The target is an Activator of Hsp90 ATPase homologue 1/2-like C-terminal domain-containing protein from Actinomycetota: MGEVPADEVVVTSVVALPVERAFSAFTDGIDRWWQRAPGRNRDAIVQFESDRLVAVSPVGSEVLATVSSWDPPRRLDLDWNGPHAKPGDSVVVEFDPEPRGTRVTIRHRRRGLAPEAVEAAVVGLWWGDLVSRLIDAHSSQSLRQEEKP

The starting binder is an antibody Fv: VH: DVQLQESGPSLVKPSQTLSLTCSVTGDSIIFYSWSWIRKFPGNRLEYMGYVSVVGITYYNPSLKSRISITRDTSKNQYYLDLNSVTTEDTATYYCANRYLEYWGQGTLVTVSA VL: DIVLTQSPATLSVTPGNSVSLSCRASQSVEPHLHWYQQKSHESPRLLIKAIRRLESGIPSRFSGSGSGTDFTLSINSVETEDFGMYFCQQESNNQYTFGGGTKLEIK

The binder's heavy chain meets a hydrophobic patch around target Phe23 and Trp70 and hydrogen-bonds to target Asp28. Its CDR-H3 loop lies by target Gln47 and Glu49, while the light chain covers target Ile45, Val56 and Pro58. All structures and outcomes here come from computer prediction, not experiment.

Residues are numbered sequentially along each chain, without an antibody numbering scheme. Each trial applies swaps to the reference, the best design so far.

What happens with heavy-chain Asn97His and light-chain Lys49Met + Ala50Trp? The variant comes out far behind in the prediction. In the reference, light-chain framework Lys49 rests on target Val56, and Ala50 of CDR-L2 on target Val56 and Ser57, while heavy-chain Asn97 makes no lasting contact. Tryptophan may be too large for the alanine's space, but the variant cannot be placed reliably, so the cause is uncertain.

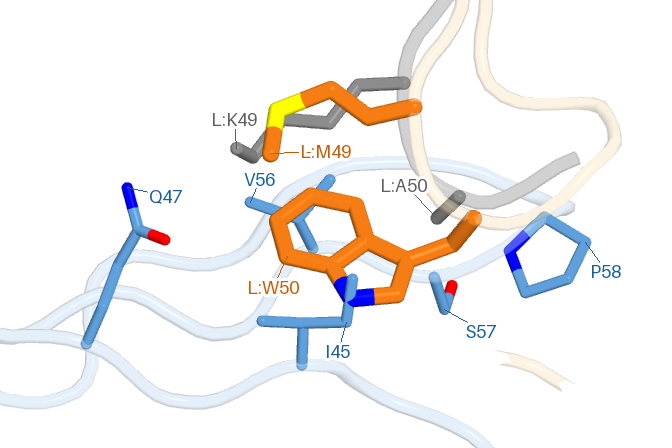
Light-chain Ala50Trp + Lys49Met are overlaid on the reference pose near target Val56 and Ser57, with old side chains gray, new ones orange and target residues blue. The close-ups each come from a single predicted structure, whose polar contacts are dashed; only those that persist from model to model count as bonds in the text.

How does heavy-chain Ser33Lys fare with light-chain Ala50Met? The pair is computed to be strongly unfavorable. Heavy-chain Ser33, in CDR-H1, hydrogen-bonds to target Asp28, and light-chain Ala50 sits against target Val56 and Ser57. Both swaps put long side chains where short ones touch the target. Crowding is plausible, though there is no trustworthy pose to confirm it.

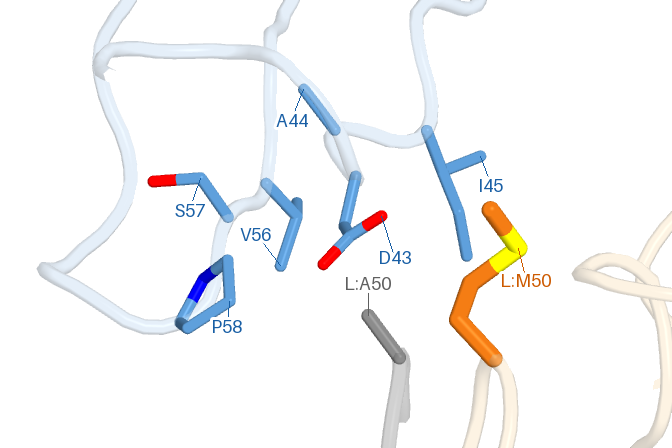
Light-chain Ala50Met is shown with target Ile45, Val56, Ser57 and Pro58.

What about heavy-chain Ser33Val + Tyr58Phe + Glu101Arg? This combination underperforms in silico. In CDR-H3, Arg101 replaces a like-charge pairing with a salt bridge to target Glu49, but gives up the hydrogen bond to target Gln47. Heavy-chain Val33 touches target Asp28 without serine's hydrogen bond, and position 58 in CDR-H2 has no stable contact either way. The salt bridge from heavy-chain Arg98 to target Asp28 also disappears, so one new charge pair may not repay the polar contacts lost.

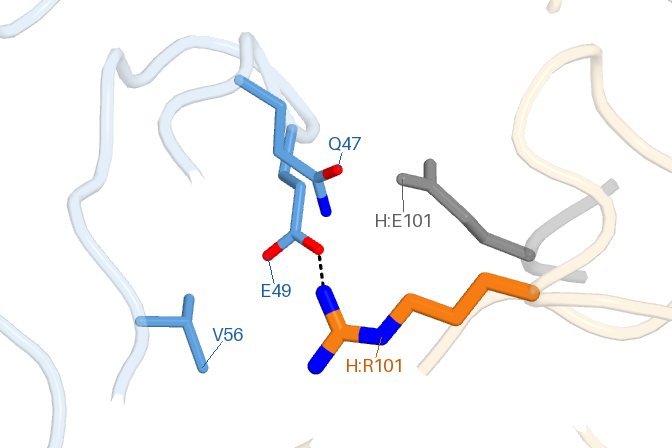
Heavy-chain Glu101Arg appears near target Gln47 and Glu49, with the old binder overlaid on the new pose.

Where do heavy-chain Ser52His + Val53Ile and light-chain Ala50Arg lead? They fall far behind in the prediction. In the reference's CDR-H2, Ser52 grazes target Ser24 and Asp28, and Val53 lies against target Phe23 and Trp70. All three swaps add bulk, and no dependable pose emerges. Every enlargement of light-chain Ala50 has accompanied a large setback, which suggests limited room, although none is tested alone.

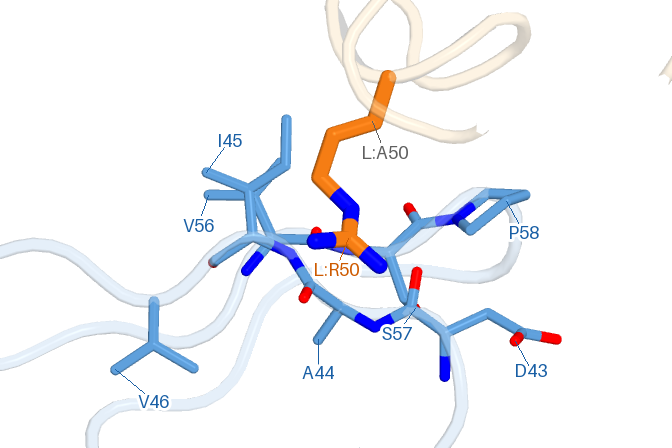
Light-chain Ala50Arg is overlaid on the reference pose among target Ile45, Val56, Ser57 and Pro58.

What follows from heavy-chain Ser33Gly + Tyr99Trp? The prediction is essentially unchanged, and the starting design remains the reference. Heavy-chain Gly33 loses the hydrogen bond to target Asp28. In CDR-H3, Trp99 still leans on target Gln47 but drops tyrosine's bond to the target Asp28 backbone. Either these bonds are dispensable, or a new contact between heavy-chain Tyr32 and target Glu49 compensates.

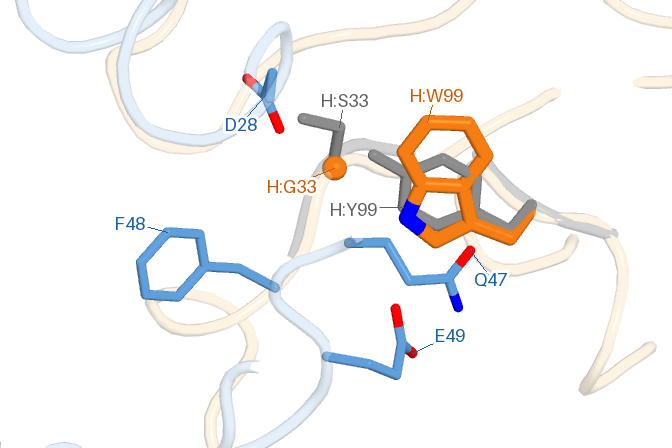
Heavy-chain Tyr99Trp + Ser33Gly are drawn with target Asp28, Gln47, Phe48 and Glu49.

How does heavy-chain Phe31Gln + Ser33Ala + Tyr99Ser compare? It is computed to be unfavorable. Gln31 in CDR-H1 still meets target Trp70, but offers a polar amide in place of a hydrophobic ring. Heavy-chain Ala33 and Ser99 only brush target Asp28 and Gln47, respectively, and heavy-chain Glu101 loses its bond to that glutamine. Thinner contact in several places may add up.

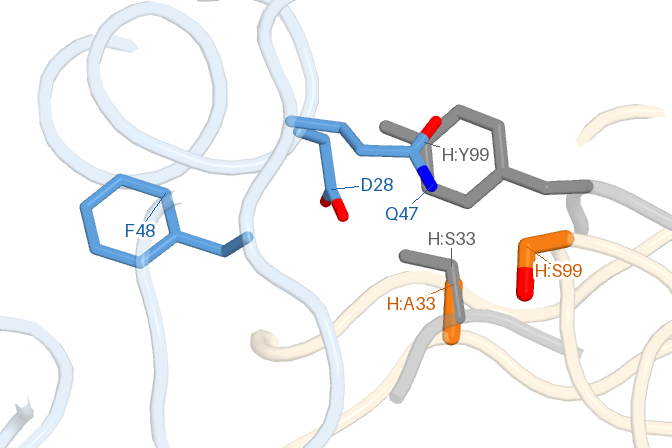
Heavy-chain Tyr99Ser + Ser33Ala are shown beside target Asp28, Gln47 and Phe48.

And heavy-chain Phe31Ile + Tyr99Asn? This pair comes out about level in silico and is not kept. Heavy-chain Ile31 preserves hydrophobic contact with target Trp70, while Asn99 bonds to the backbone of target Phe48 instead of Asp28. Heavy-chain Glu101 again lets go of target Gln47, so that loss alone is unlikely to explain the previous setback.

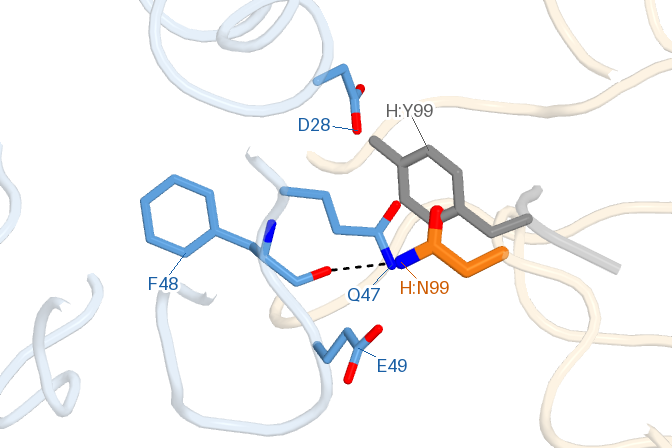
Heavy-chain Tyr99Asn appears with target Asp28, Gln47, Phe48 and Glu49.

What comes of heavy-chain Tyr32Leu with light-chain His32Tyr + Arg53Leu? The variant outperforms the reference in silico and takes its place. In CDR-L2, Arg53 had contacted target Gly60 and Ser61, whereas Leu53 settles against target Ile45, Ser57 and Pro58, a largely nonpolar surface suited to leucine. In CDR-L1, Tyr32 keeps histidine's hydrogen bond to target Asp31 and packs against that residue and target Arg32. Heavy-chain position 32 moves from target Ser50 to Phe48. The whole pose shifts, so no single swap can claim the gain.

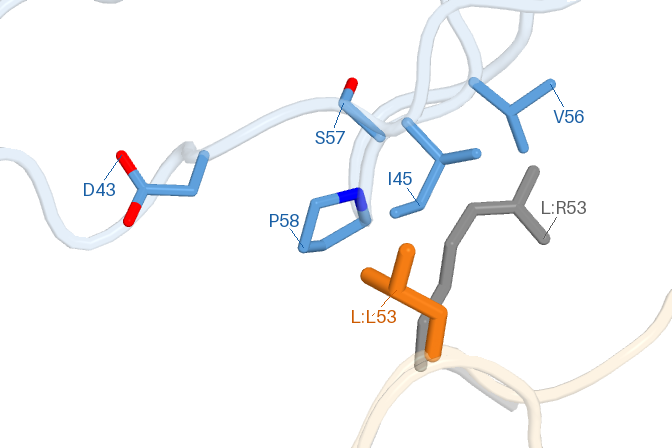
Light-chain Arg53Leu is shown near target Ile45, Ser57 and Pro58, with the old binder overlaid on the new pose.

What does heavy-chain Phe31Arg + Val53Ser do? It comes out behind in the prediction. Heavy-chain Arg31 retains contact with target Trp70 but not Ser50 or Asp51. Heavy-chain Ser53 merely skims target Phe23 and Pro72, where valine had pressed on target Phe23 and Trp70. Heavy-chain Ile30 also stops packing against that tryptophan. Polar side chains are probably a poor match for this aromatic patch.

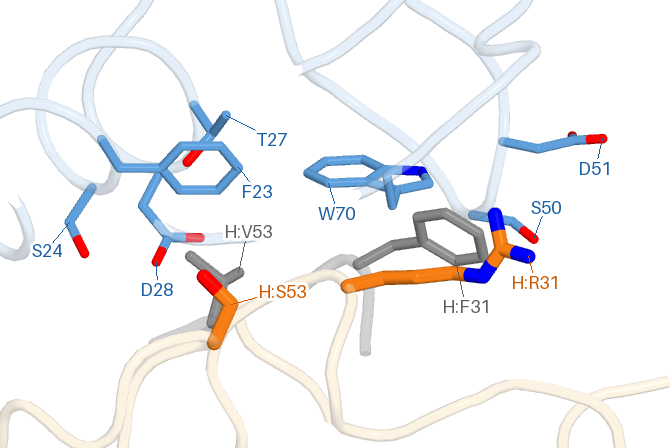
Heavy-chain Phe31Arg + Val53Ser are drawn with target Phe23, Ser50, Asp51 and Trp70.

How about light-chain Pro31Ile + Arg52Ala? This is computed to be favorable and becomes the reference. Neither old residue holds a steady contact in the outgoing reference. Now Ile31 of CDR-L1 spans target Asp43, Ala44, Ile45 and Pro58, and Ala52 of CDR-L2 touches the same proline. The pose shifts again, and light-chain Tyr32 gains a hydrogen bond to target Arg42. Fuller nonpolar coverage is a likely reason, though the two swaps cannot be separated.

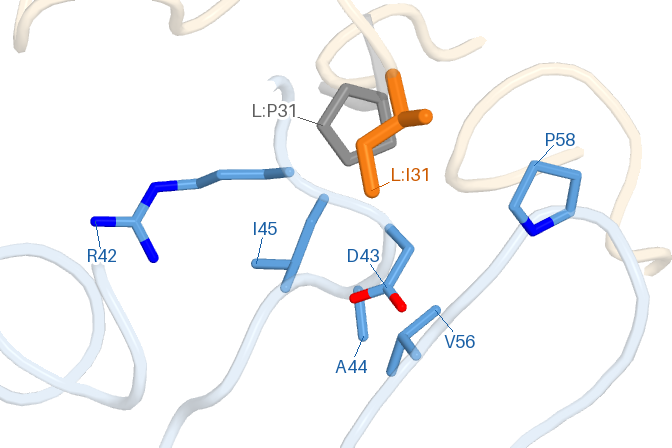
Light-chain Pro31Ile appears among target Asp43, Ala44, Ile45 and Pro58, with the old binder overlaid on the new pose.

What is the effect of heavy-chain Phe31Tyr + Tyr99Asn? It is computed to be roughly neutral, so the reference stands. Heavy-chain Tyr31 keeps an aromatic ring on target Trp70. Heavy-chain Asn99 trades packing against target Gln47 for glancing contact there and with target Phe48 and Glu49, suggesting that a large ring is not essential at this position.

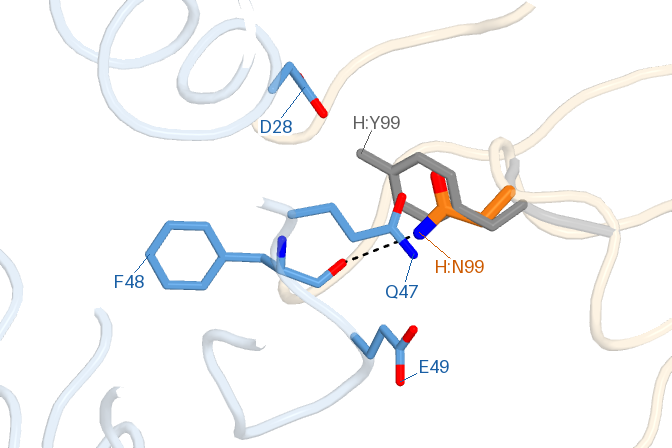
Heavy-chain Tyr99Asn is shown next to target Asp28, Gln47, Phe48 and Glu49.

Where does heavy-chain Tyr99His with light-chain Ser92Leu land? It comes out ahead in the prediction, and both swaps enter the reference. Histidine rests on target Gln47 as tyrosine did, and Leu92 in CDR-L3 just reaches target Arg42, where serine had no regular contact. These local changes hardly explain the gain. Farther away, heavy-chain Asp27 bonds to target Ser50, and heavy-chain Tyr47 and Tyr58 pick up target Pro149 and Glu147. That may outweigh losses such as the bond from light-chain Tyr32 to target Arg42.

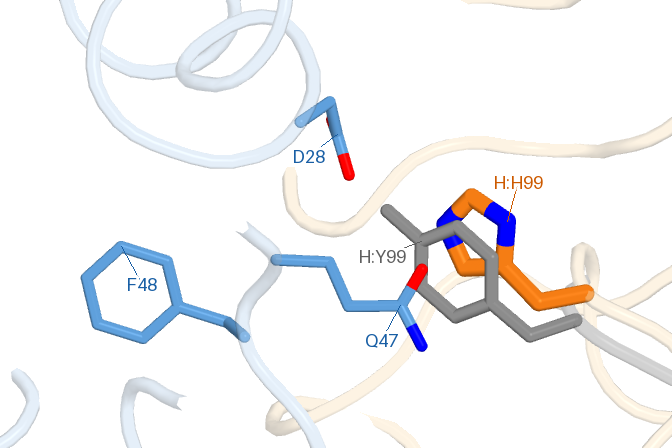
Heavy-chain Tyr99His is drawn beside target Asp28, Gln47 and Phe48.

What happens with light-chain Ile31Tyr + Tyr32Val? The variant underperforms by a wide margin in silico. Light-chain Tyr31 touches target Arg42, Asp43 and Pro58 but loses isoleucine's hold on target Ala44 and Ile45. Light-chain Val32 still meets target Arg42 and Ile45, yet has no hydroxyl to bond with target Asp31. Either loss could matter, and together they suggest that CDR-L1 needs a precise fit.

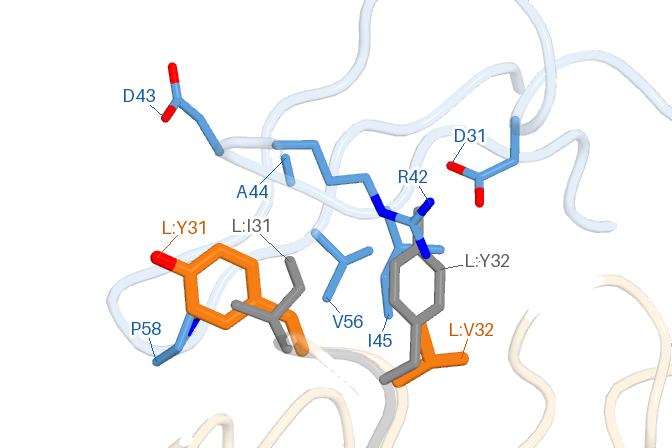
Light-chain Ile31Tyr + Tyr32Val appear with target Asp31, Arg42, Ala44, Ile45 and Pro58.

How do heavy-chain Tyr59Met and light-chain Leu92Met fare? They roughly tie with the reference in the prediction and are set aside. Heavy-chain Tyr59, in CDR-H2, only brushes the target's tail, and light-chain Leu92 only brushes target Arg42. Neither methionine finds a lasting partner. Heavy-chain Tyr47 and light-chain Gln95 and Tyr96 also release target Pro149, which implies that this tail contact contributes little.

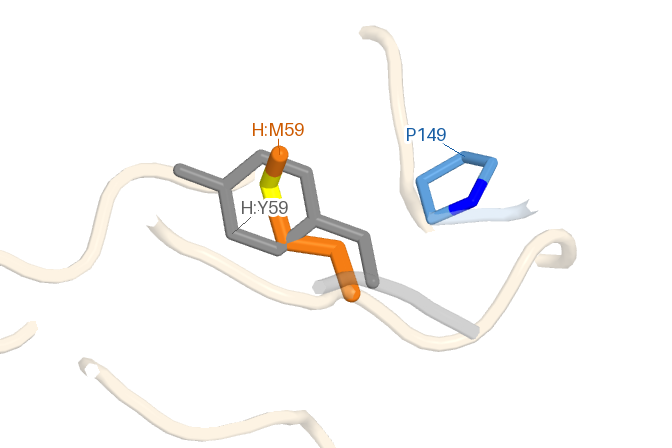
Heavy-chain Tyr59Met is shown with target Pro149.

What about heavy-chain Val53Gly with light-chain Glu91Gly? The computed outcome is about the same, and the reference is retained. Heavy-chain Gly53 gives up valine's contacts with target Phe23, Asp28 and Trp70, while Gly91 in CDR-L3 loses only a faint touch on target Gln47. The contacts do not readily explain this tolerance, although new packing of heavy-chain Ile30 on target Pro72 and heavy-chain Leu32 on target Phe48 may compensate.

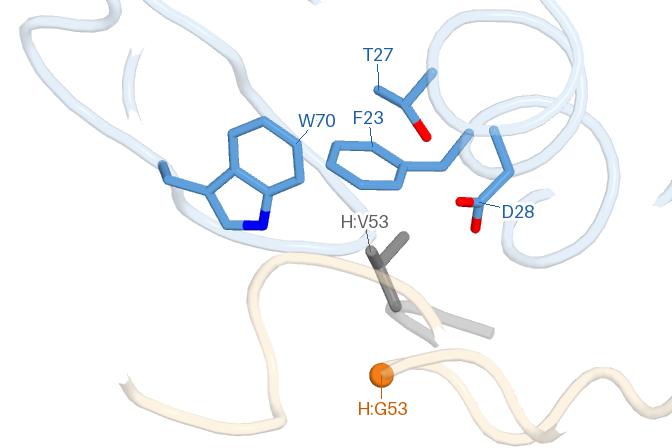
Heavy-chain Val53Gly is drawn among target Phe23, Thr27, Asp28 and Trp70.

What results from heavy-chain Ile56Leu with light-chain Leu92Lys? The pair performs much like the reference in silico and is not adopted. Leu56 in CDR-H2 keeps contact with target Arg21 but not Glu20, and light-chain Lys92 has no settled contact. Light-chain Glu30 loses its salt bridge to target Arg42 and some packing on target Pro149 goes, so these contacts seem to be secondary.

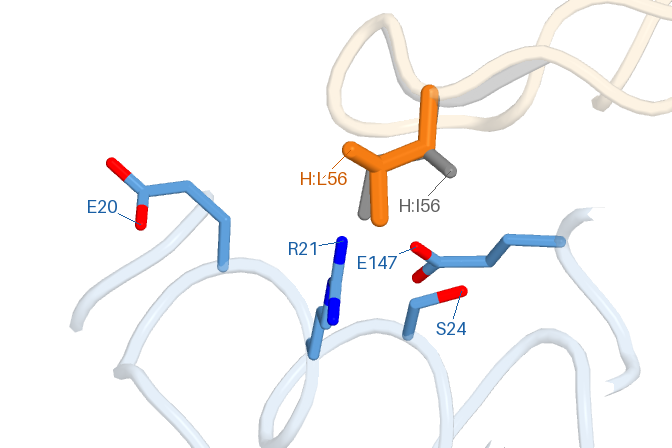
Heavy-chain Ile56Leu appears near target Glu20, Arg21, Ser24 and Glu147.

The best design carries heavy-chain Tyr32Leu + Tyr99His and light-chain Pro31Ile + His32Tyr + Arg52Ala + Arg53Leu + Ser92Leu. It comes out far ahead of the start in the prediction, with a confidently modelled interface.

Its sequence is: VH: DVQLQESGPSLVKPSQTLSLTCSVTGDSIIFLSWSWIRKFPGNRLEYMGYVSVVGITYYNPSLKSRISITRDTSKNQYYLDLNSVTTEDTATYYCANRHLEYWGQGTLVTVSA VL: DIVLTQSPATLSVTPGNSVSLSCRASQSVEIYLHWYQQKSHESPRLLIKAIALLESGIPSRFSGSGSGTDFTLSINSVETEDFGMYFCQQELNNQYTFGGGTKLEIK

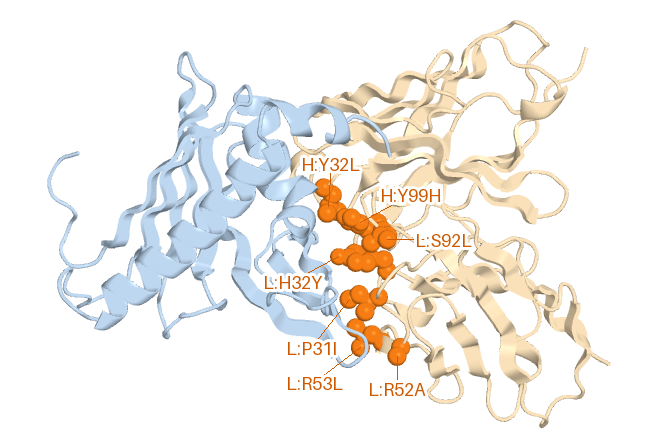
The whole complex shows the target in pale blue and the binder in pale orange, with side chains that differ from the start as orange spheres.

Against this target, the predictions favor nonpolar light-chain coverage around target Ile45 and Pro58. That means isoleucine at light-chain position 31, beside a tyrosine at 32 that hydrogen-bonds to target Asp31, with alanine and leucine in place of the CDR-L2 arginines. Light-chain position 50 appears best kept small.

On the heavy chain, they favor a hydrophobic or aromatic residue at position 31 against target Trp70, with heavy-chain Ser33 and Arg98 as polar partners for target Asp28, although glycine is tolerated at heavy-chain 33 and 53. Heavy-chain position 99 accepts several side chains, with histidine in the best design, and light-chain 92 and the contacts with the target's tail are also forgiving.

The changes to avoid, all inferred from combined swaps, are bulk at light-chain 50, reshaping the light-chain Ile31 and Tyr32 pair, strongly polar side chains facing target Phe23 and Trp70, and a new salt bridge gained at the expense of the bonds around target Asp28.